# Fitting a minibinder to the sheet of an Acidianus DUF3211 protein

The binder covers a patch of beta strands and neighboring loops on a DUF3211 domain-containing protein from Acidianus. Nonpolar side chains lie exposed across the patch, with polar and charged ones around them.

Target sequence: MLIVDEIPIKLYGNEIKIFADPEFLLPNLLGGEMVKVDGKEFTAQIPMRGGGAMIAFGSIMVSSNSVTYFIDIAGYGKGKGGKIKLTLNSSIIRIEIDMKLPIEILNAGVIKGKVKDFKTKIEELLRQERIRRKL

Starting minibinder, 66 residues: MIKEFVKKKFKEDKVTAAIYVEAFQLLAKGSDEVYEALKEYKEKTKDEDNKRQVSALIRFYEAMKQ

Folding the sequences together gives this model.
């Protein structure tokens, strides 16, 4: 499935490193827990509806104005995960989610809901994060 | 008993997502036994997908301990 959304927001040019931190993005976008980072690689637990969970892992690619998370899910084989790309400019965050997961695990409705929640809270989250990081 | 979990569950032709979750959660609780057993499995397995996925769990534990 492919989901594209845009968040109108004032950005100051230092936010790429915030979005490139899996300990920031995965909890706030996907509900990620126990996130660990080793270089450009990450591992996290993602809770599911009904009390189950899945283990996400993968790598991060950072460019001058974008961050891409390449995500695999343990137990579902290579190519069954997806990617999340965030593209930043001074007035917009563009989110592109290309997930290849089976619909019974993550469907478009669930992902759209997570993006909606993220949109409502991201301005305040970034304000707090700039303060925490002294940016 | 925890070491036997990995040897028994990671023996099967298909290691399910539920098994990876259980292994991850034991690692998150600090199980050196699961960690050592996963390293042993990684060295012995011929299943490249499982090797890659077990490697991710091993890296998680090592990052957690740093």

The target offers Met34, Ile55 and Phe57 for hydrophobic packing, a loop from Ala74 to Lys78, and charges including Lys36, Asp38, Glu41 and Asp72. The binder meets this surface with its second and fourth helices.

All structures and binding effects here are computed, and nothing has been tested experimentally. Each candidate is made from, and compared with, the best design so far, called the reference. Mutations are always in the binder, and the partners they contact belong to the target.

Candidate 1. Thr16Asn/Tyr20Phe/Phe60Trp alters a loop threonine grazing target Gly75, a tyrosine against Ala74 and Gly75, and a phenylalanine against Met34, Lys36 and Thr43. Predicted binding is far weaker. The new residues keep those partners, and Trp60 adds a hydrogen bond to the Met34 backbone. Binder Val21 loses target Met54, but the contacts do not readily explain so large a drop.

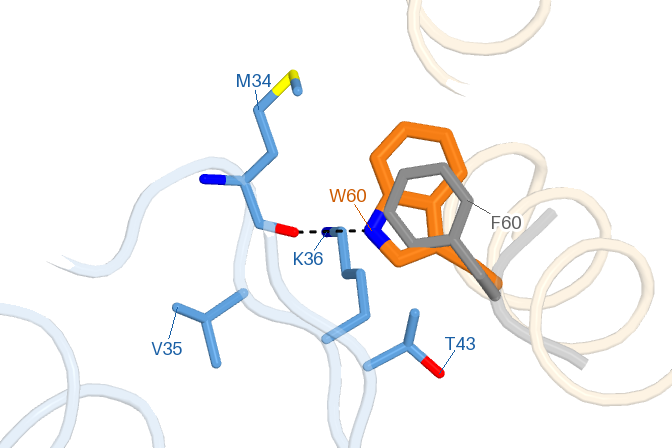
Phe60Trp beside target Met34, Lys36 and Thr43, with the old side chain gray, the new one orange and target residues blue. Here and below, any dashes link polar atoms that lie close in one sampled model; a bond that most other predictions lack is treated as absent in the text.

Candidate 2. In Phe24Leu/Ala28Pro/Arg59Ile, the original phenylalanine covers target Met34, Thr43, Gln45 and Ile55, the alanine brushes Met34, and the arginine forms a salt bridge with Glu41. The set is computed to be highly unfavorable, and the binder cannot be placed reliably. Proline may distort helix 2, while the other mutations remove a broad ring and a charge pair.

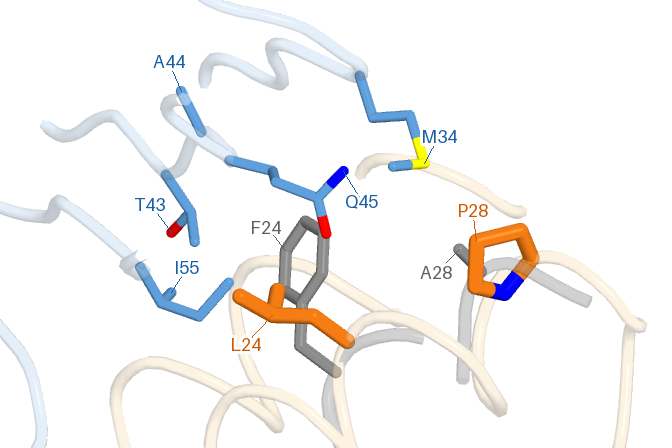
Phe24Leu/Ala28Pro overlaid on the reference pose, near target Met34, Gln45 and Ile55.

Candidate 3. Ala17Pro/Phe24Trp/Asp49Thr changes the alanine against target Tyr76, the same ring over the strands, and a helix 4 aspartate skimming Gly77 and Lys78. The candidate is far inferior by the score. Trp24 reaches Lys36 but gives up Met34 and Gln45, and Pro17 trades Tyr76 for Gly75. The larger ring may fit poorly, though proline could also disturb its helix.

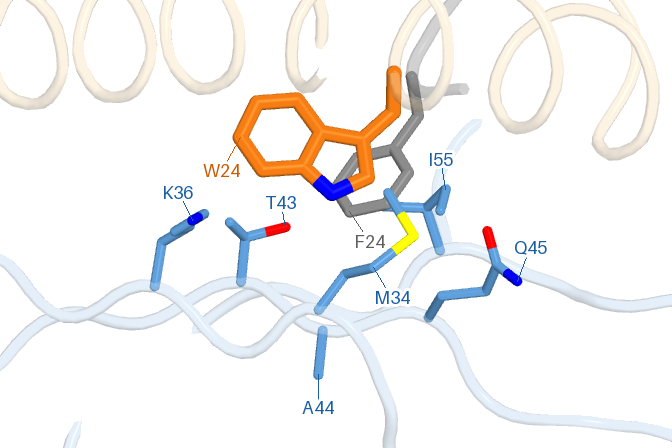
Phe24Trp among target Met34, Lys36, Thr43, Gln45 and Ile55.

Candidate 4. Tyr20Arg/Phe24Leu/Phe60Arg replaces the ring on target Ala74 and Gly75 and both rings sharing Met34 and Thr43. It is predicted to bind much worse, with no dependable binding geometry. The likely costs are lost aromatic packing and the difficulty of partly burying charged arginines, one near the target's positive Lys36.

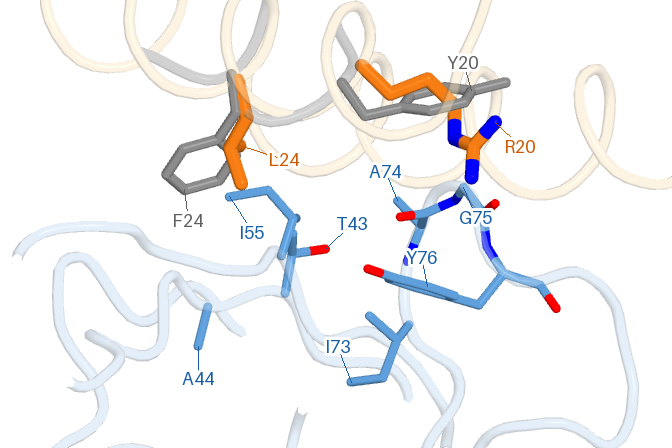
Tyr20Arg/Phe24Leu overlaid on the reference pose, near target Thr43, Ile55, Ala74 and Gly75.

Candidate 5. Thr16Asn/Phe60Trp revisits the light contact with target Gly75 and the ring against Met34, Lys36 and Thr43. The pair is predicted to be roughly neutral, so the starting design remains the reference. Trp60 again bonds to the Met34 backbone, while binder Phe24 loses target Thr43. Candidate 1 differs only by Tyr20Phe, so removing that hydroxyl is costly in this background.

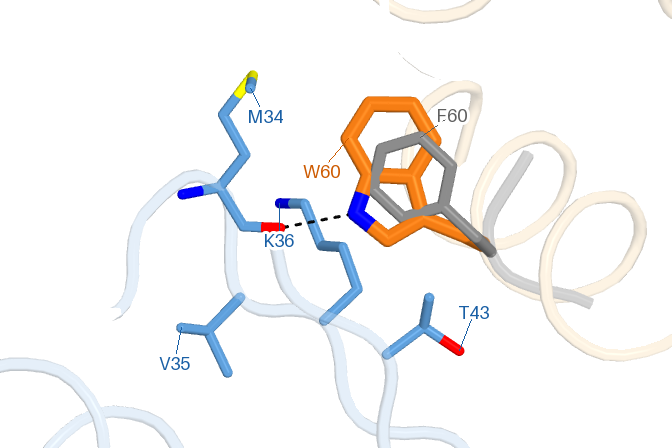
Phe60Trp beside target Met34, Val35, Lys36 and Thr43.

Candidate 6. Val21Ala/Ala56Leu shrinks a helix 2 valine resting on target Ala53, Met54 and Ile55, and enlarges a helix 4 alanine facing Phe57. The combination is predicted to be strongly deleterious. Ala21 reaches only Ile55. Leu56 still meets Phe57, but binder Arg52 no longer does. A gap under one helix and crowding under the other are both plausible.

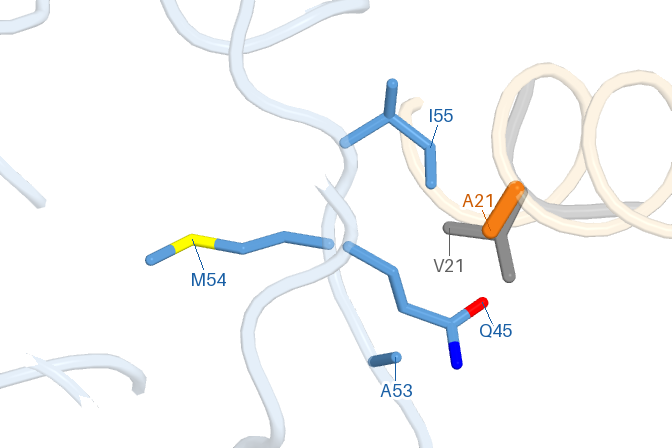
Val21Ala beside target Ala53, Met54 and Ile55.

Candidate 7. Arg52Lys/Phe60His changes an arginine that pairs with target Asp72 and lies along Phe57 and Lys78, plus the ring beside Met34. Predicted binding is much weaker. Lys52 loses the salt bridge and hardly reaches Phe57, suggesting that charge alone cannot replace arginine's length and flat guanidinium group. His60 hydrogen-bonds to Thr43 but leaves Met34.

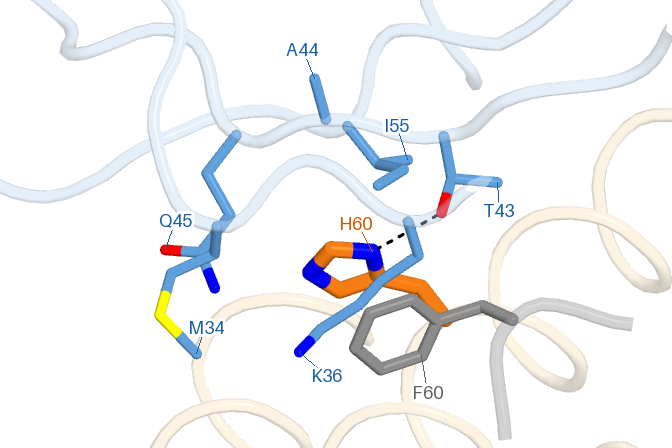
Phe60His near target Met34, Lys36 and Thr43.

Candidate 8. Ala17Leu/Val21Thr/Ala56Leu alters small side chains facing target Tyr76, the Ala53 to Ile55 stretch, and Phe57, respectively. By the score it is far inferior, and no trustworthy complex emerges. The leucines may hold the helices off the surface, while threonine brings a hydroxyl to a nonpolar contact.

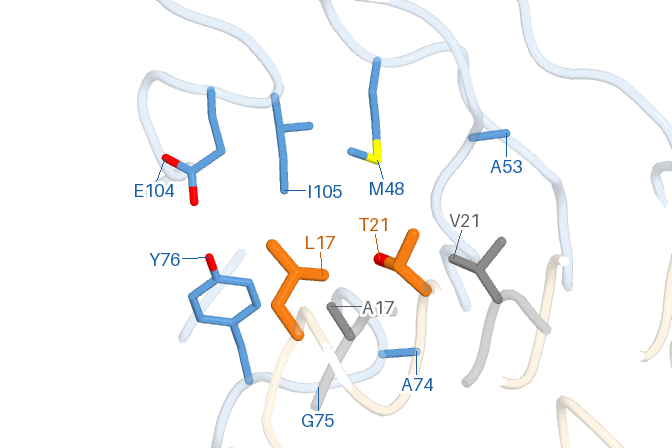
Ala17Leu/Val21Thr with target Ala53, Ala74, Gly75 and Tyr76.

Candidate 9. Ala17Ile/Phe24Tyr/Ala63Asp replaces the alanines touching target Tyr76 and Lys36, along with the ring spanning Met34 and Ile55. The result is computed to be very unfavorable, leaving the binder's position uncertain. Aspartate could in principle pair with Lys36, but extra bulk at binder position 17 or a buried hydroxyl at 24 may outweigh that.

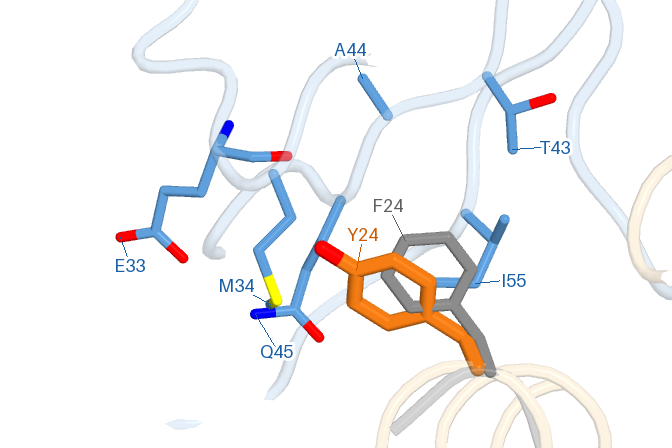
Phe24Tyr overlaid on the reference pose, near target Met34, Thr43, Gln45 and Ile55.

Candidate 10. Phe60Trp/Ala63Ile/Met64Lys changes helix 4 residues that all touch target Lys36, with Phe60 also meeting Met34 and Thr43. Predicted binding is stronger, and all three mutations enter the reference. Trp60 keeps its partners and bonds to the Met34 backbone, Ile63 extends to Asp38, and Lys64 stays against Lys36. Binder Arg59 switches its salt bridge from target Glu41 to Asp38. Since tryptophan brings no net gain in candidate 5, the new contacts around Asp38 may matter, although no single mutation can be credited.

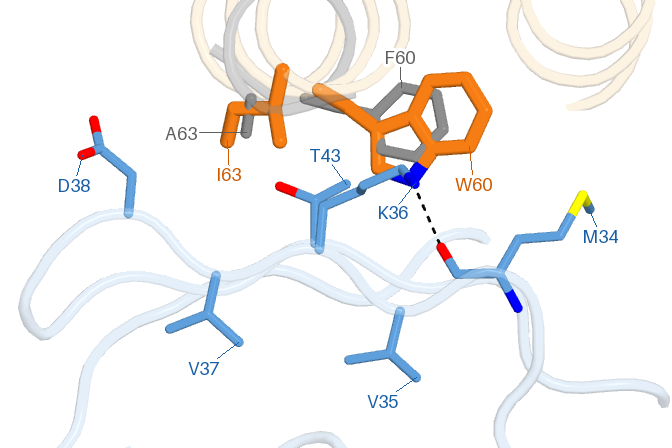
Phe60Trp/Ala63Ile beside target Met34, Lys36, Asp38 and Thr43.

Candidate 11. Thr16Tyr/Arg59Asn/Trp60Tyr alters the threonine near target Gly75, the arginine now paired with Asp38, and the tryptophan bonded to Met34. It is predicted to bind far worse, without a reliable placement. Asparagine cannot make the salt bridge, and tyrosine probably cannot put its hydrogen-bond donor where tryptophan does.

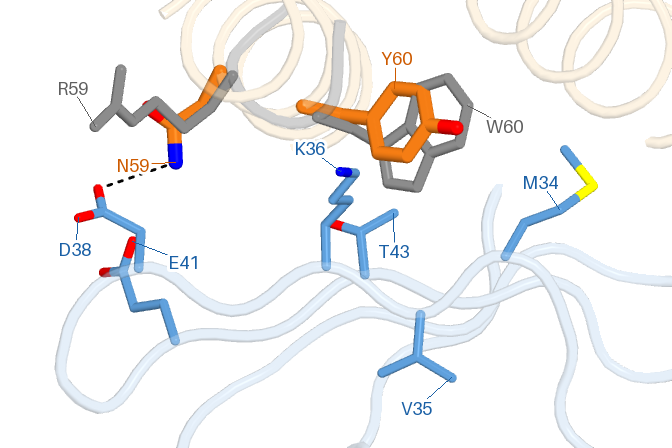
Arg59Asn/Trp60Tyr with target Met34, Lys36, Asp38 and Glu41.

Candidate 12. Tyr20Phe/Gln53Ala trims the ring on target Ala74 and Gly75, and a helix 4 glutamine that touches Phe57 and Ala74 and hydrogen-bonds to the Gly75 backbone. The pair is predicted to be beneficial and joins the reference. Both residues keep their packing partners, the hydrogen bond disappears, and binder Asp49 settles against target Gly77. Removing polar groups together may let the target loop fit more closely. Tyr20Phe is costly in candidate 1, so either its effect depends on its neighbors or Gln53Ala more than compensates.

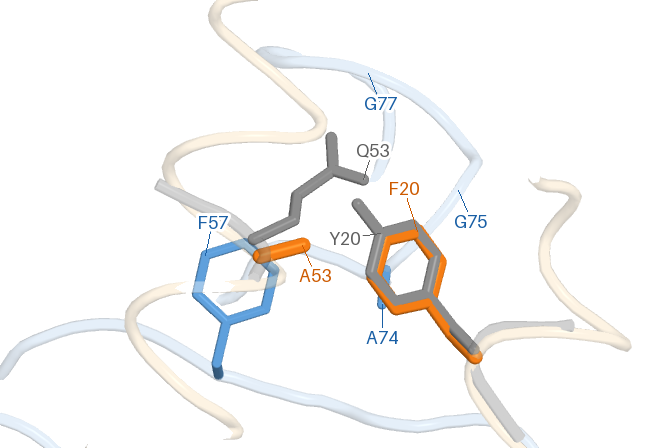
Tyr20Phe/Gln53Ala beside target Phe57, Ala74, Gly75 and Gly77.

Candidate 13. Phe24Leu/Arg59Asn replaces the ring on target Met34, Gln45 and Ile55 and the partner of Asp38. The change is computed to be strongly unfavorable, and the modelled arrangement is unreliable. Leucine preserves hydrophobicity without the flat aromatic face, and asparagine removes the charge; either loss could be responsible.

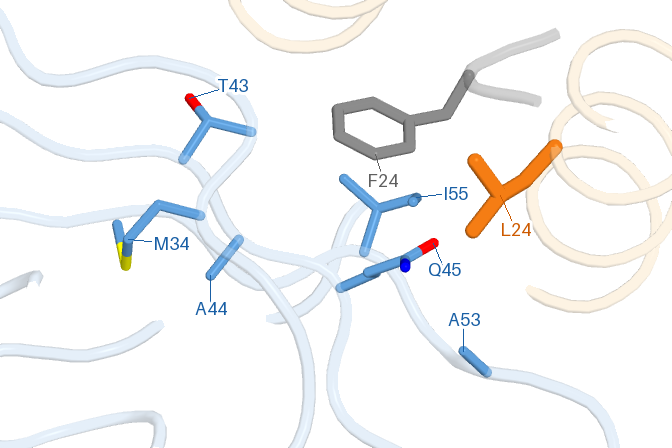
Phe24Leu with target Met34, Gln45 and Ile55.

Candidate 14. Val21Leu/Arg52Ile/Ala56Asn changes the valine on target Ala53 to Ile55, the arginine paired with Asp72, and the alanine against Phe57. Predicted binding is far weaker, with no convincing docked structure. Isoleucine cannot sustain the salt bridge, and leucine and asparagine may overfill places where the helices approach the sheet.

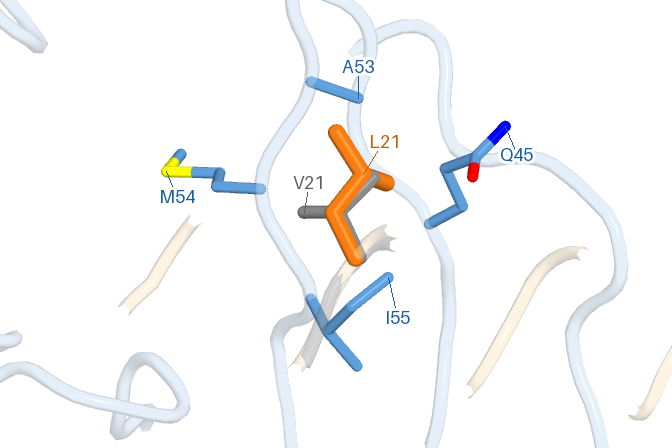
Val21Leu overlaid on the reference pose, near target Ala53, Met54 and Ile55.

Candidate 15. Val21Thr/Arg59His alters that same valine on the target strand and the arginine bridging to Asp38. The pair is predicted to be highly deleterious, and the binder shifts. Thr21 hydrogen-bonds to the target Ala53 backbone but leaves Met54 and Ile55, while His59 touches Lys36 instead of Asp38. The new hydrogen bond apparently does not repay the lost packing and charge pairing.

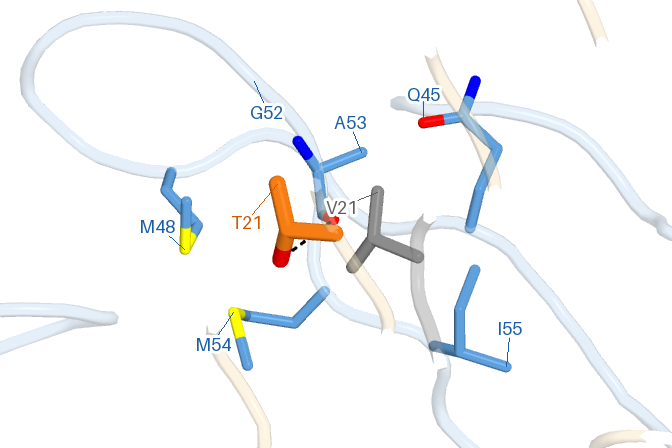
Val21Thr near target Gln45, Ala53, Met54 and Ile55.

Candidate 16. Arg52Phe/Ala53Leu/Ile63Lys runs along helix 4, where the arginine meets target Phe57 and Asp72, the alanine Phe57 and Ala74, and the isoleucine Lys36 and Asp38. The candidate is greatly inferior by the score, and its orientation is unresolved. Likely costs include the missing Asp72 salt bridge and crowding around Phe57.

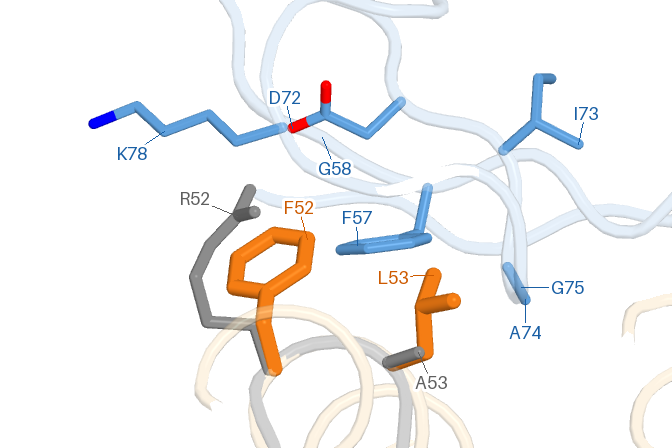
Arg52Phe/Ala53Leu overlaid on the reference pose, near target Phe57, Asp72 and Ala74.

Candidate 17. Phe20Met/Phe24Met/Gln25Tyr replaces the helix 2 rings on the target's loop and strands, plus a glutamine hydrogen-bonded to Gln45. It is predicted to bind much worse. Met24 keeps the ring's partners and Tyr25 still bonds to Gln45, but Met20 only grazes Ile55 and Ala74. Flexible methionines may fill these sites less well than rigid rings.

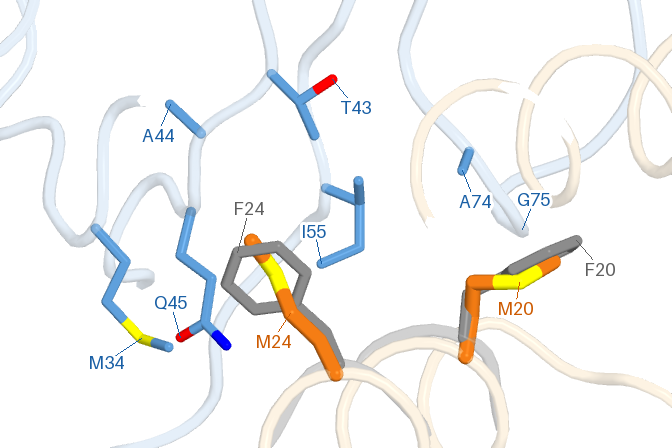
Phe20Met/Phe24Met with target Met34, Gln45, Ile55, Ala74 and Gly75.

Candidate 18. Phe24Ile/Arg52Ile/Arg59Phe changes the ring over target Met34, Gln45 and Ile55 and the arginines paired with Asp72 and Asp38. The set is computed to be very unfavorable and yields no credible placement. Neither salt bridge is possible, and added hydrophobicity seems a poor substitute beside these acidic residues.

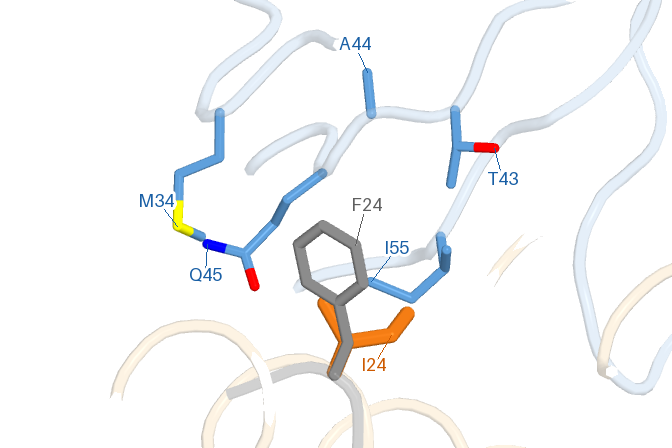
Phe24Ile overlaid on the reference pose, near target Met34, Gln45 and Ile55.

The best design overall is candidate 12, carrying Tyr20Phe/Gln53Ala/Phe60Trp/Ala63Ile/Met64Lys. Its predicted binding is far stronger than the starting design's, and its interface is modelled with confidence.

Final sequence: MIKEFVKKKFKEDKVTAAIFVEAFQLLAKGSDEVYEALKEYKEKTKDEDNKRAVSALIRWYEIKKQ

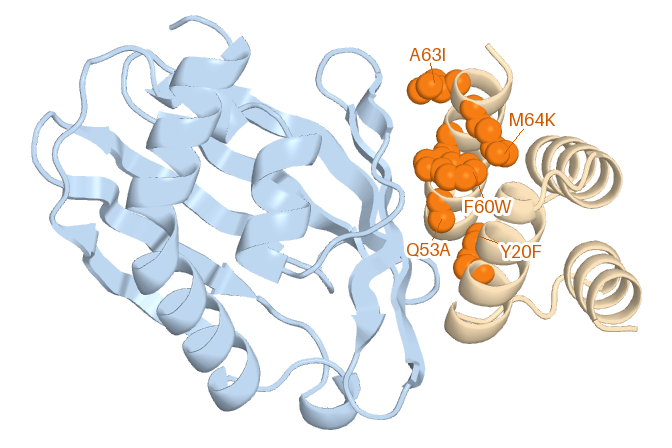
The final complex, with the target pale blue, the binder pale orange and side chains that differ from the start as orange spheres.

Because the mutations come in groups, the target's preferences at single positions are inferences. On binder helix 2, the predictions favor phenylalanine at 24 over target Met34, Gln45 and Ile55, a compact nonpolar valine at 21, and an aromatic ring at 20 against target Ala74 and Gly75. Phenylalanine at 20 is favored together with alanine at 53. Binder positions 17 and 56 also appear best kept small.

On helix 4, the predictions favor arginines at 52 and 59 to reach target Asp72 and Asp38, and the combination of Trp60, Ile63 and Lys64 around target Lys36. They disfavor designs that replace Phe24 or either arginine, resize Val21, enlarge the close-fitting alanines at 17, 53 and 56, put proline in helix 2, or trade nonpolar packing for an extra hydrogen bond.